Researcher: The target is a MoaD/ThiS family protein from the Burkholderia cepacia complex, possibly just one domain of it.

Target sequence: MLIKMPTVIFPRQLRQFTAGNAKHETKTTAFRTILDEIFALYPGLVGPVALPNGEIQPFIGIFVSGRRVSSEDMSTLSIASDAEVAIISAVAGG

Starting minibinder, 88 residues: MKKLRQFYVEKIEDGKADILVVYEENGEEYLRKIPNVSLKNLKNYPVEPGMNIFFEVDDKGKISPSDDLPAEAAKELIKLLKKIVKSL

The predicted pose of the binder on its target:
Amino acid sequence: MLIKMPTVIFPRQLRQFTAGNAKHETKTTAFRTILDEIFALYPGLVGPVALPNGEIQPFIGIFVSGRRVSSEDMSTLSIASDAEVAIISAVAGG
Amino acid sequence: MKKLRQFYVEKIEDGKADILVVYEENGEEYLRKIPNVSLKNLKNYPVEPGMNIFFEVDDKGKISPSDDLPAEAAKELIKLLKKIVKSL
């Protein structure tokens, strides 16, 4: 049985902060730890996505397998090993 | 009933776009990717990667853009959005 870990999907507007990478394959299913991984790997995401204290910006929606994660669940959530974590900004860019 | 909230243009290749759609159903928000959406009919509303478009949806599912747009651009955009909503 292949071990599959979740994937973080970065939209185009964030790829300037992820060295152009559209995806990050995680090493864990613990949602809070996944966020810590990407902020450590790509510090430029702090500000656009999160506050310095690690809380997600109010204009940022994070979706796990297509369903939005509430701020209340972020510290304790464990997600499916085949989940996709998508980060979407509600800030208009057009 | 699905209420379209937001539509994000992820990338454009060969006149087709990958679109991320945020919609609400039963008090929950969902995200779905719609690949290869044709942009050929958007002649008066230039679309760029990274562009966000926000909508108001009434209780009958009627979609209107949140921004004031010229009538021709609004018609083109609404026609495209209706196709996307049908695919949800």

Where is the site?

Modeller: It includes the target's hydrophobic F63 and I88, its arginines R12, R15, R67 and R68, and the tail around A90. Every structure and binding effect here comes from computation, not measurement. Each design is compared with the template, the best design so far.

Researcher: The binder's E10, on its first strand, only grazes target I9. Should I prioritize E to I at position 10?

Modeller: No, predicted binding falls sharply. No reliable bound arrangement emerges. Isoleucine may be a poor neighbour for the target's charged R12 and R15.

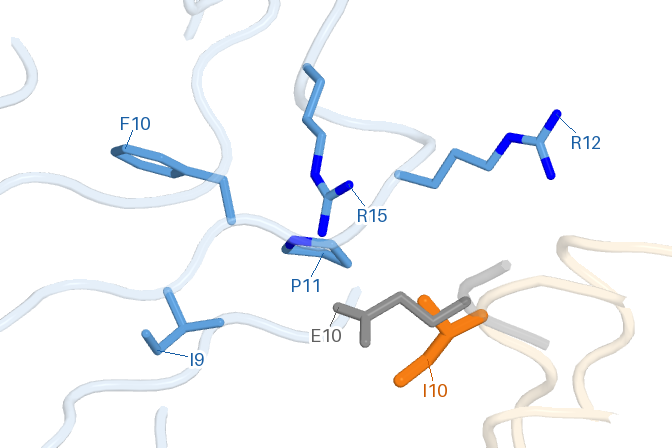
E to I at position 10 near target I9, R12 and R15, with the old side chain gray, the new one orange and target residues blue. Each close-up shows one of several predicted models, with close polar atoms joined by dashes; the text goes by what most predictions agree on, which may be fewer bonds.

Researcher: Binder L20 brushes target I88, and binder D67 has no lasting contact. How do L to M at position 20 and D to N at position 67 look together?

Modeller: Promising: predicted binding improves, and this becomes the template. M20 still brushes I88, N67 grazes target A92, and binder K33 gains a salt bridge to target E84. Neither substitution can be credited alone.

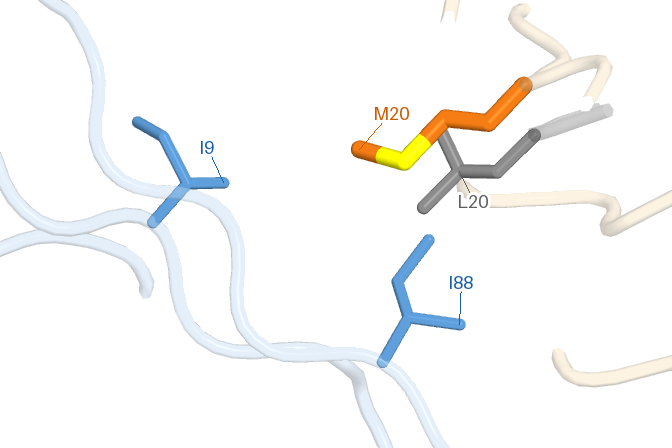
L to M at position 20, with target I9 and I88.

Researcher: In this template, binder E10 forms a salt bridge with target R15. Is E to D at position 10 predicted to strengthen or weaken binding?

Modeller: To strengthen it, so D10 is carried forward. It keeps the bridge and adds a hydrogen bond to the backbone of target R12, while binder Y8 gains contacts with target Q13 and I88. The shorter acid probably places its charge where it can serve both partners.

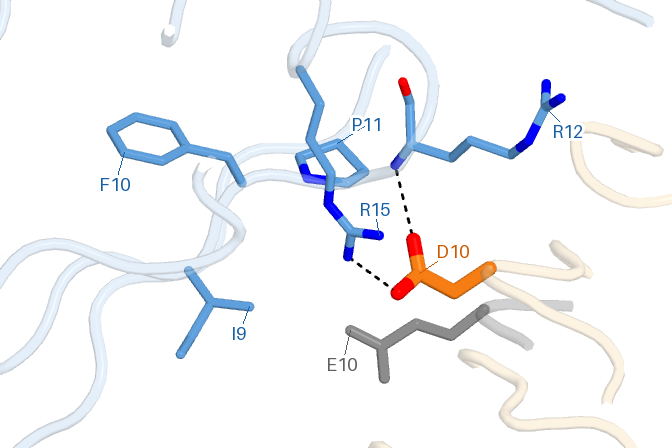
E to D at position 10, with target P11, R12 and R15.

Researcher: Binder F54, on the fourth strand, rests against target A90. Does binding rise after F to E at position 54?

Modeller: No, it is predicted to fall, so F54 stays. E54 only skims target A90 and V91, and binder Y8 loses its new contacts with Q13 and I88. Removing the ring may loosen the fit more widely.

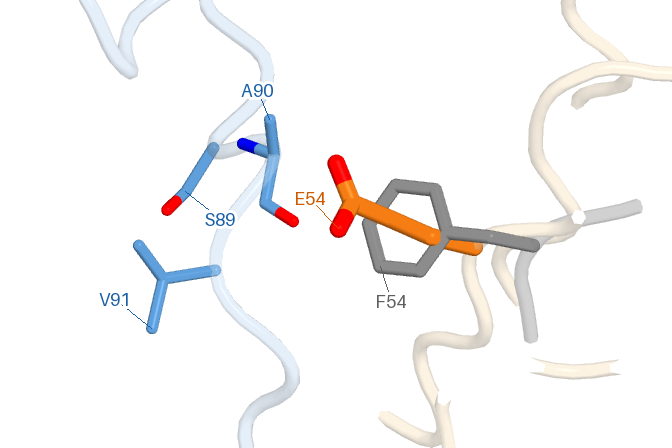
F to E at position 54, with target S89, A90 and V91.

Researcher: On the binder's third strand, Y30 lies against target R67 and K33 pairs with target E84. Should I prioritize Y to D at position 30 with K to R at position 33?

Modeller: No, computed binding drops steeply, and the complex has no dependable placement. Aspartate favors strands poorly and might disturb this one, but either substitution could be responsible.

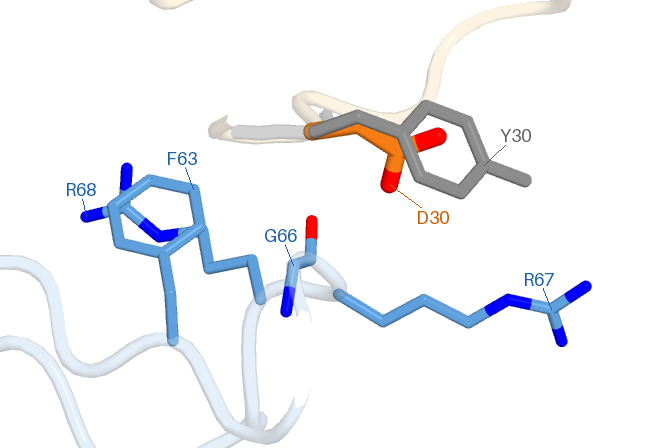
Y to D at position 30, with target F63, G66, R67 and R68.

Researcher: Binder E28 makes a salt bridge with target R67. How does E to D at position 28 look?

Modeller: Unremarkable, with predicted binding about the same, so E28 stays. D28 hardly reaches R67, which suggests this bridge contributes little.

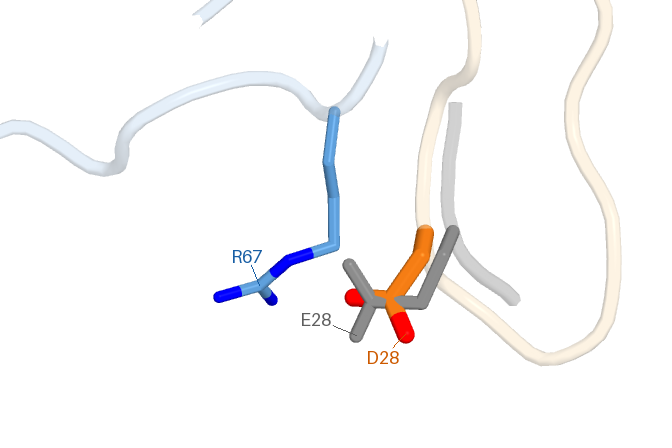
E to D at position 28, with target R67.

Researcher: Binder G50, at the start of the fourth strand, lightly touches target R12 and Q13. Should G to D at position 50 strengthen or weaken binding?

Modeller: It is predicted to strengthen it, and joins the template. D50 nestles against R12, forms a salt bridge with it and hydrogen bonds to the backbone of Q13. A short polar side chain apparently supplies contacts that glycine cannot.

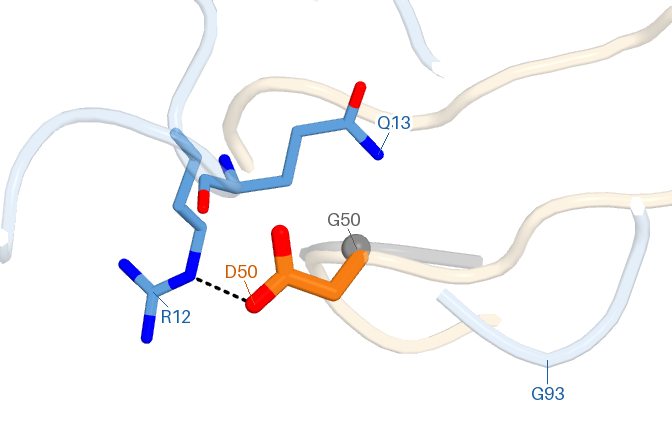
G to D at position 50, with target R12, Q13 and G93.

Researcher: Starting from those contacts with R12 and Q13, does binding rise after D to N at position 50?

Modeller: No, the prediction stays flat, and D50 is kept. N50 lacks the salt bridge but lies against both target residues and retains the hydrogen bond. Shape and hydrogen bonding therefore seem to matter more here than charge.

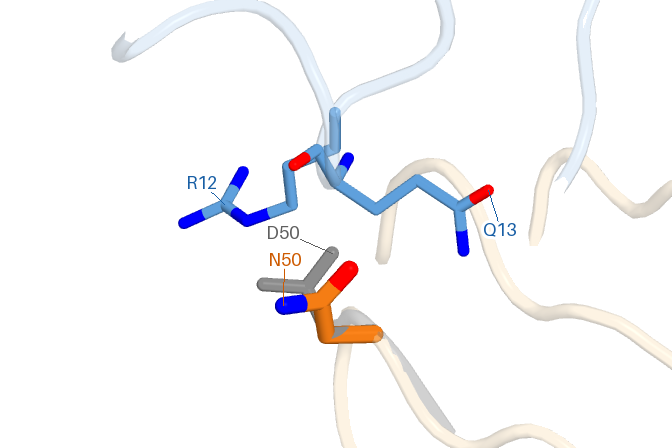
D to N at position 50, with target R12 and Q13.

Researcher: Binder Y30 leans on target R67, and binder R32 grazes target G66. Should I prioritize Y to T at position 30 with R to M at position 32?

Modeller: No particular reason; expected binding is about level, and the template stands. T30 skims target F63 and G66, while M32 makes no consistent contact. The tyrosine ring seems dispensable in this pairing, perhaps because threonine suits a strand.

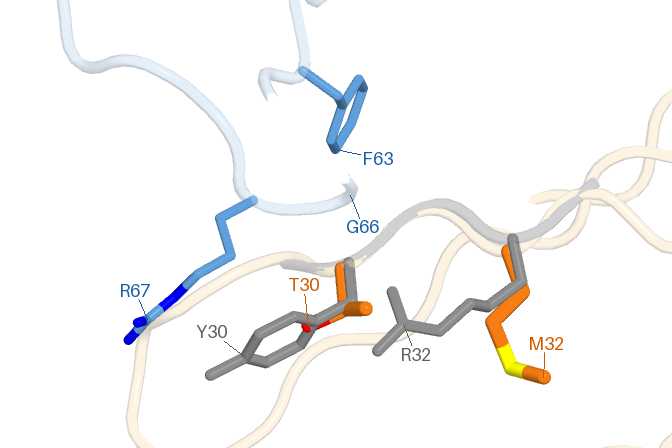
Y to T at position 30 and R to M at position 32, with target F63, G66 and R67.

Researcher: Binder D10 holds target R15 and the R12 backbone. How does D to S at position 10 look?

Modeller: Very poor; modelled binding deteriorates greatly. S10 has no stable partner, binder Y8 loses its packing with target P11 and its hydrogen bond to Q13, and the binder's K33 bridge goes too. With isoleucine also faring badly, this position appears to need an acid.

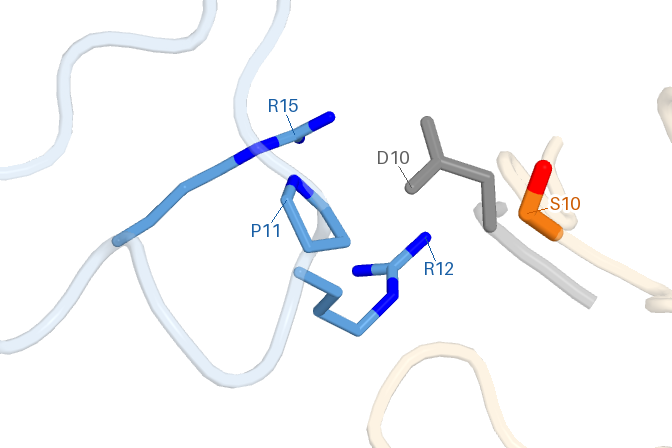
D to S at position 10, with target P11, R12 and R15.

Researcher: Binder E28 still bridges to target R67. On the current template, does E to D at position 28 strengthen or weaken predicted binding?

Modeller: Neither, so E28 remains. This time D28 keeps the bridge. The outcome is similar with or without it, so the length of this acid seems unimportant.

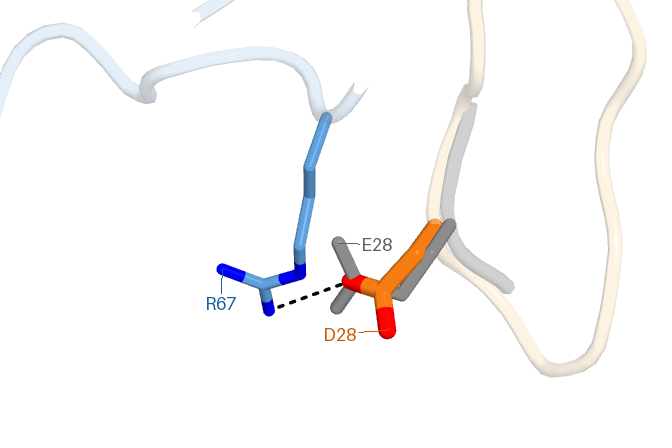
E to D at position 28, with target R67.

Researcher: Binder Y8 sits against target P11, Q13 and I88 and hydrogen bonds to the Q13 backbone. Does binding rise after Y to W at position 8?

Modeller: No, the predicted fall is large. W8 retains only I88. The binder also loses D10's hydrogen bond to R12, M20's packing with I88 and K33's bridge to E84. Tryptophan lacks the hydroxyl, and its bulk probably displaces neighbouring contacts.

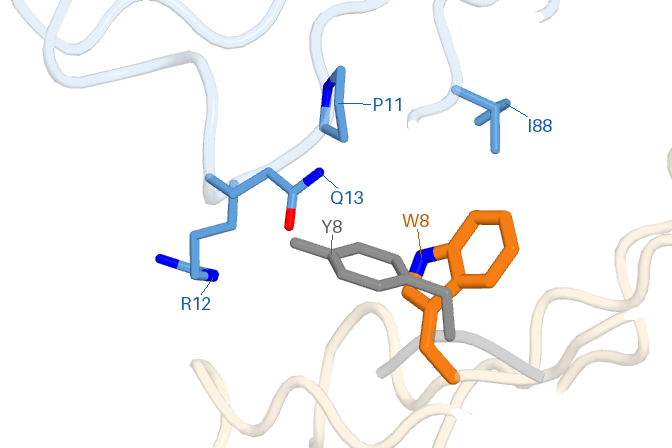
Y to W at position 8, with target P11, R12, Q13 and I88.

Researcher: Binder V22, on the second strand, presses against target F63. Should I prioritize V to T at position 22?

Modeller: No particular reason; computed binding is essentially unchanged, and V22 stays. T22 still meets F63, presumably because threonine has nearly the same branched shape.

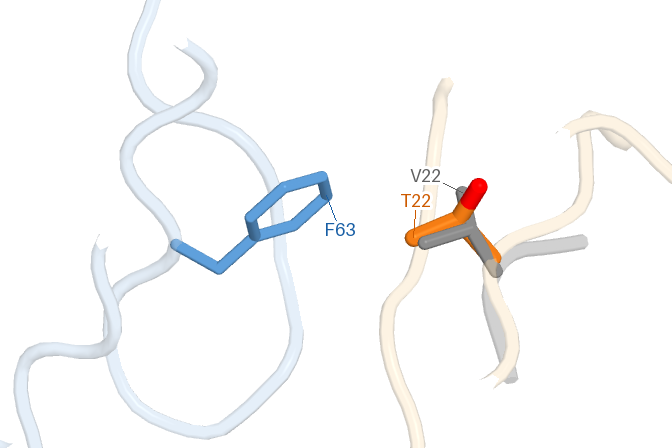
V to T at position 22, with target F63.

Researcher: Binder E29 engages target R68 through packing, a salt bridge and a hydrogen bond between backbones. How does E to P at position 29 look?

Modeller: Very poor; predicted binding collapses, with no trustworthy bound structure. Proline has neither a backbone NH nor a charge and distorts strands, so it likely breaks the pairing along this edge.

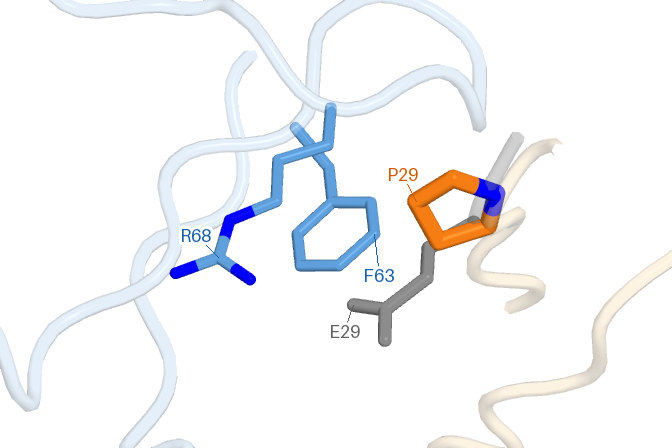
E to P at position 29, with target F63 and R68.

Researcher: Binder F54 now lies across target A90, V91 and A92. On this template, is F to E at position 54 predicted to strengthen or weaken binding?

Modeller: To strengthen it, so E54 is adopted. It rests on A90 alone, and binder Q6 gains packing with A90. This substitution lowered predicted binding earlier, and the templates differ only by D50, which may steady that end of the interface. The contacts don't really explain the reversal.

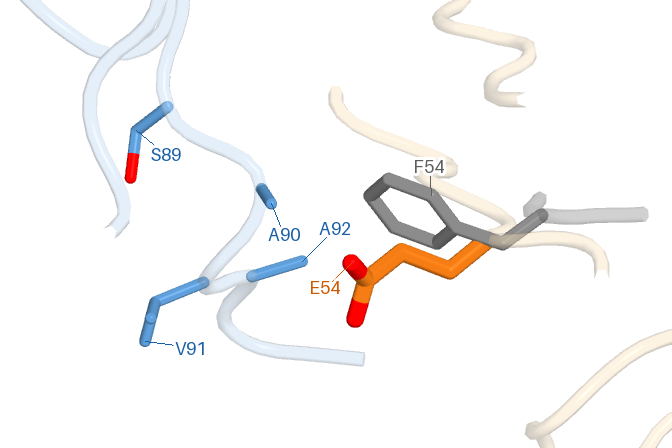
F to E at position 54, with target S89, A90, V91 and A92.

Researcher: Binder V22 still contacts target F63. Does binding rise after V to A at position 22?

Modeller: No, modelled binding falls a long way, and the binder finds no convincing position. Since threonine is tolerated, alanine is probably too small to fill the space against F63.

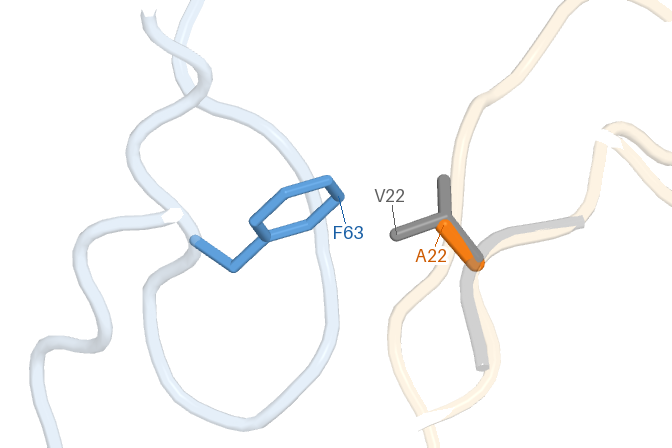
V to A at position 22, with target F63.

Researcher: Binder K33 forms its salt bridge with target E84. Should I prioritize K to I at position 33?

Modeller: No particular reason; predicted binding holds about steady, and K33 is kept. I33 just brushes target I9, and binder L31 loses its packing with target I88. The bridge appears optional.

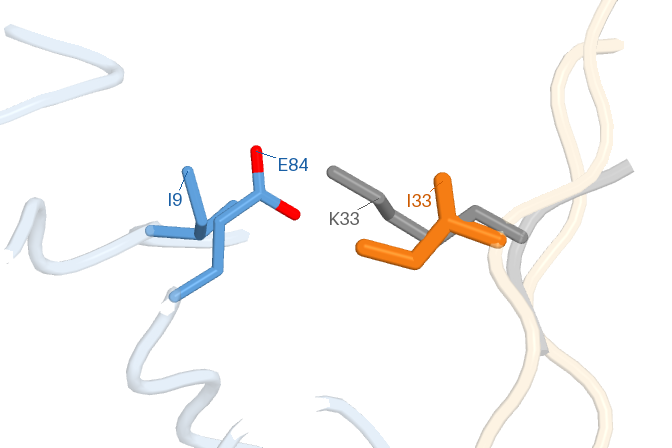
K to I at position 33, with target I9 and E84.

Researcher: Which design is best overall?

Modeller: The one combining D10, M20, D50, E54 and N67. It is predicted to bind far better than the start, with a confidently modelled interface.

Final sequence: MKKLRQFYVDKIEDGKADIMVVYEENGEEYLRKIPNVSLKNLKNYPVEPDMNIEFEVDDKGKISPSNDLPAEAAKELIKLLKKIVKSL

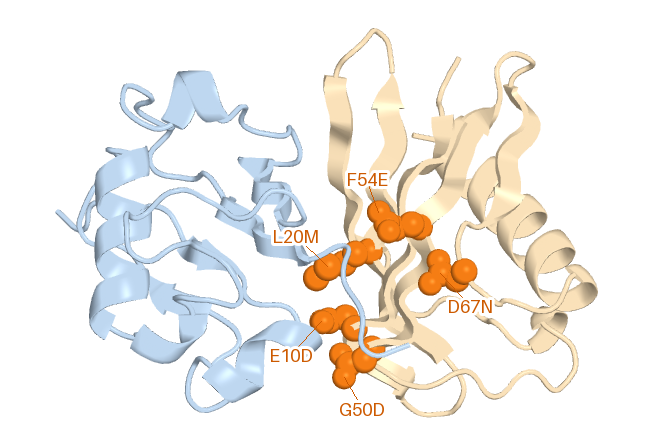
The whole final complex, with the target pale blue, the binder pale orange and side chains that differ from the start as orange spheres.

Researcher: So what does this target want from a binder?

Modeller: Around target P11 to R15, the predictions favor tyrosine at binder position 8, an acid at 10, preferably aspartate, and aspartate or asparagine at 50. Against target F63, they favor valine or threonine at 22. Beside it, binder E29 and L31 pair with the backbone of target R68 and G66, though L31 is never varied. The salt bridges from binder positions 28 and 33 look negotiable, and glutamate at 54 is favored only with D50 present. The predictions argue against tryptophan at 8, isoleucine or serine at 10, alanine at 22, proline at 29, and aspartate at 30 combined with arginine at 33.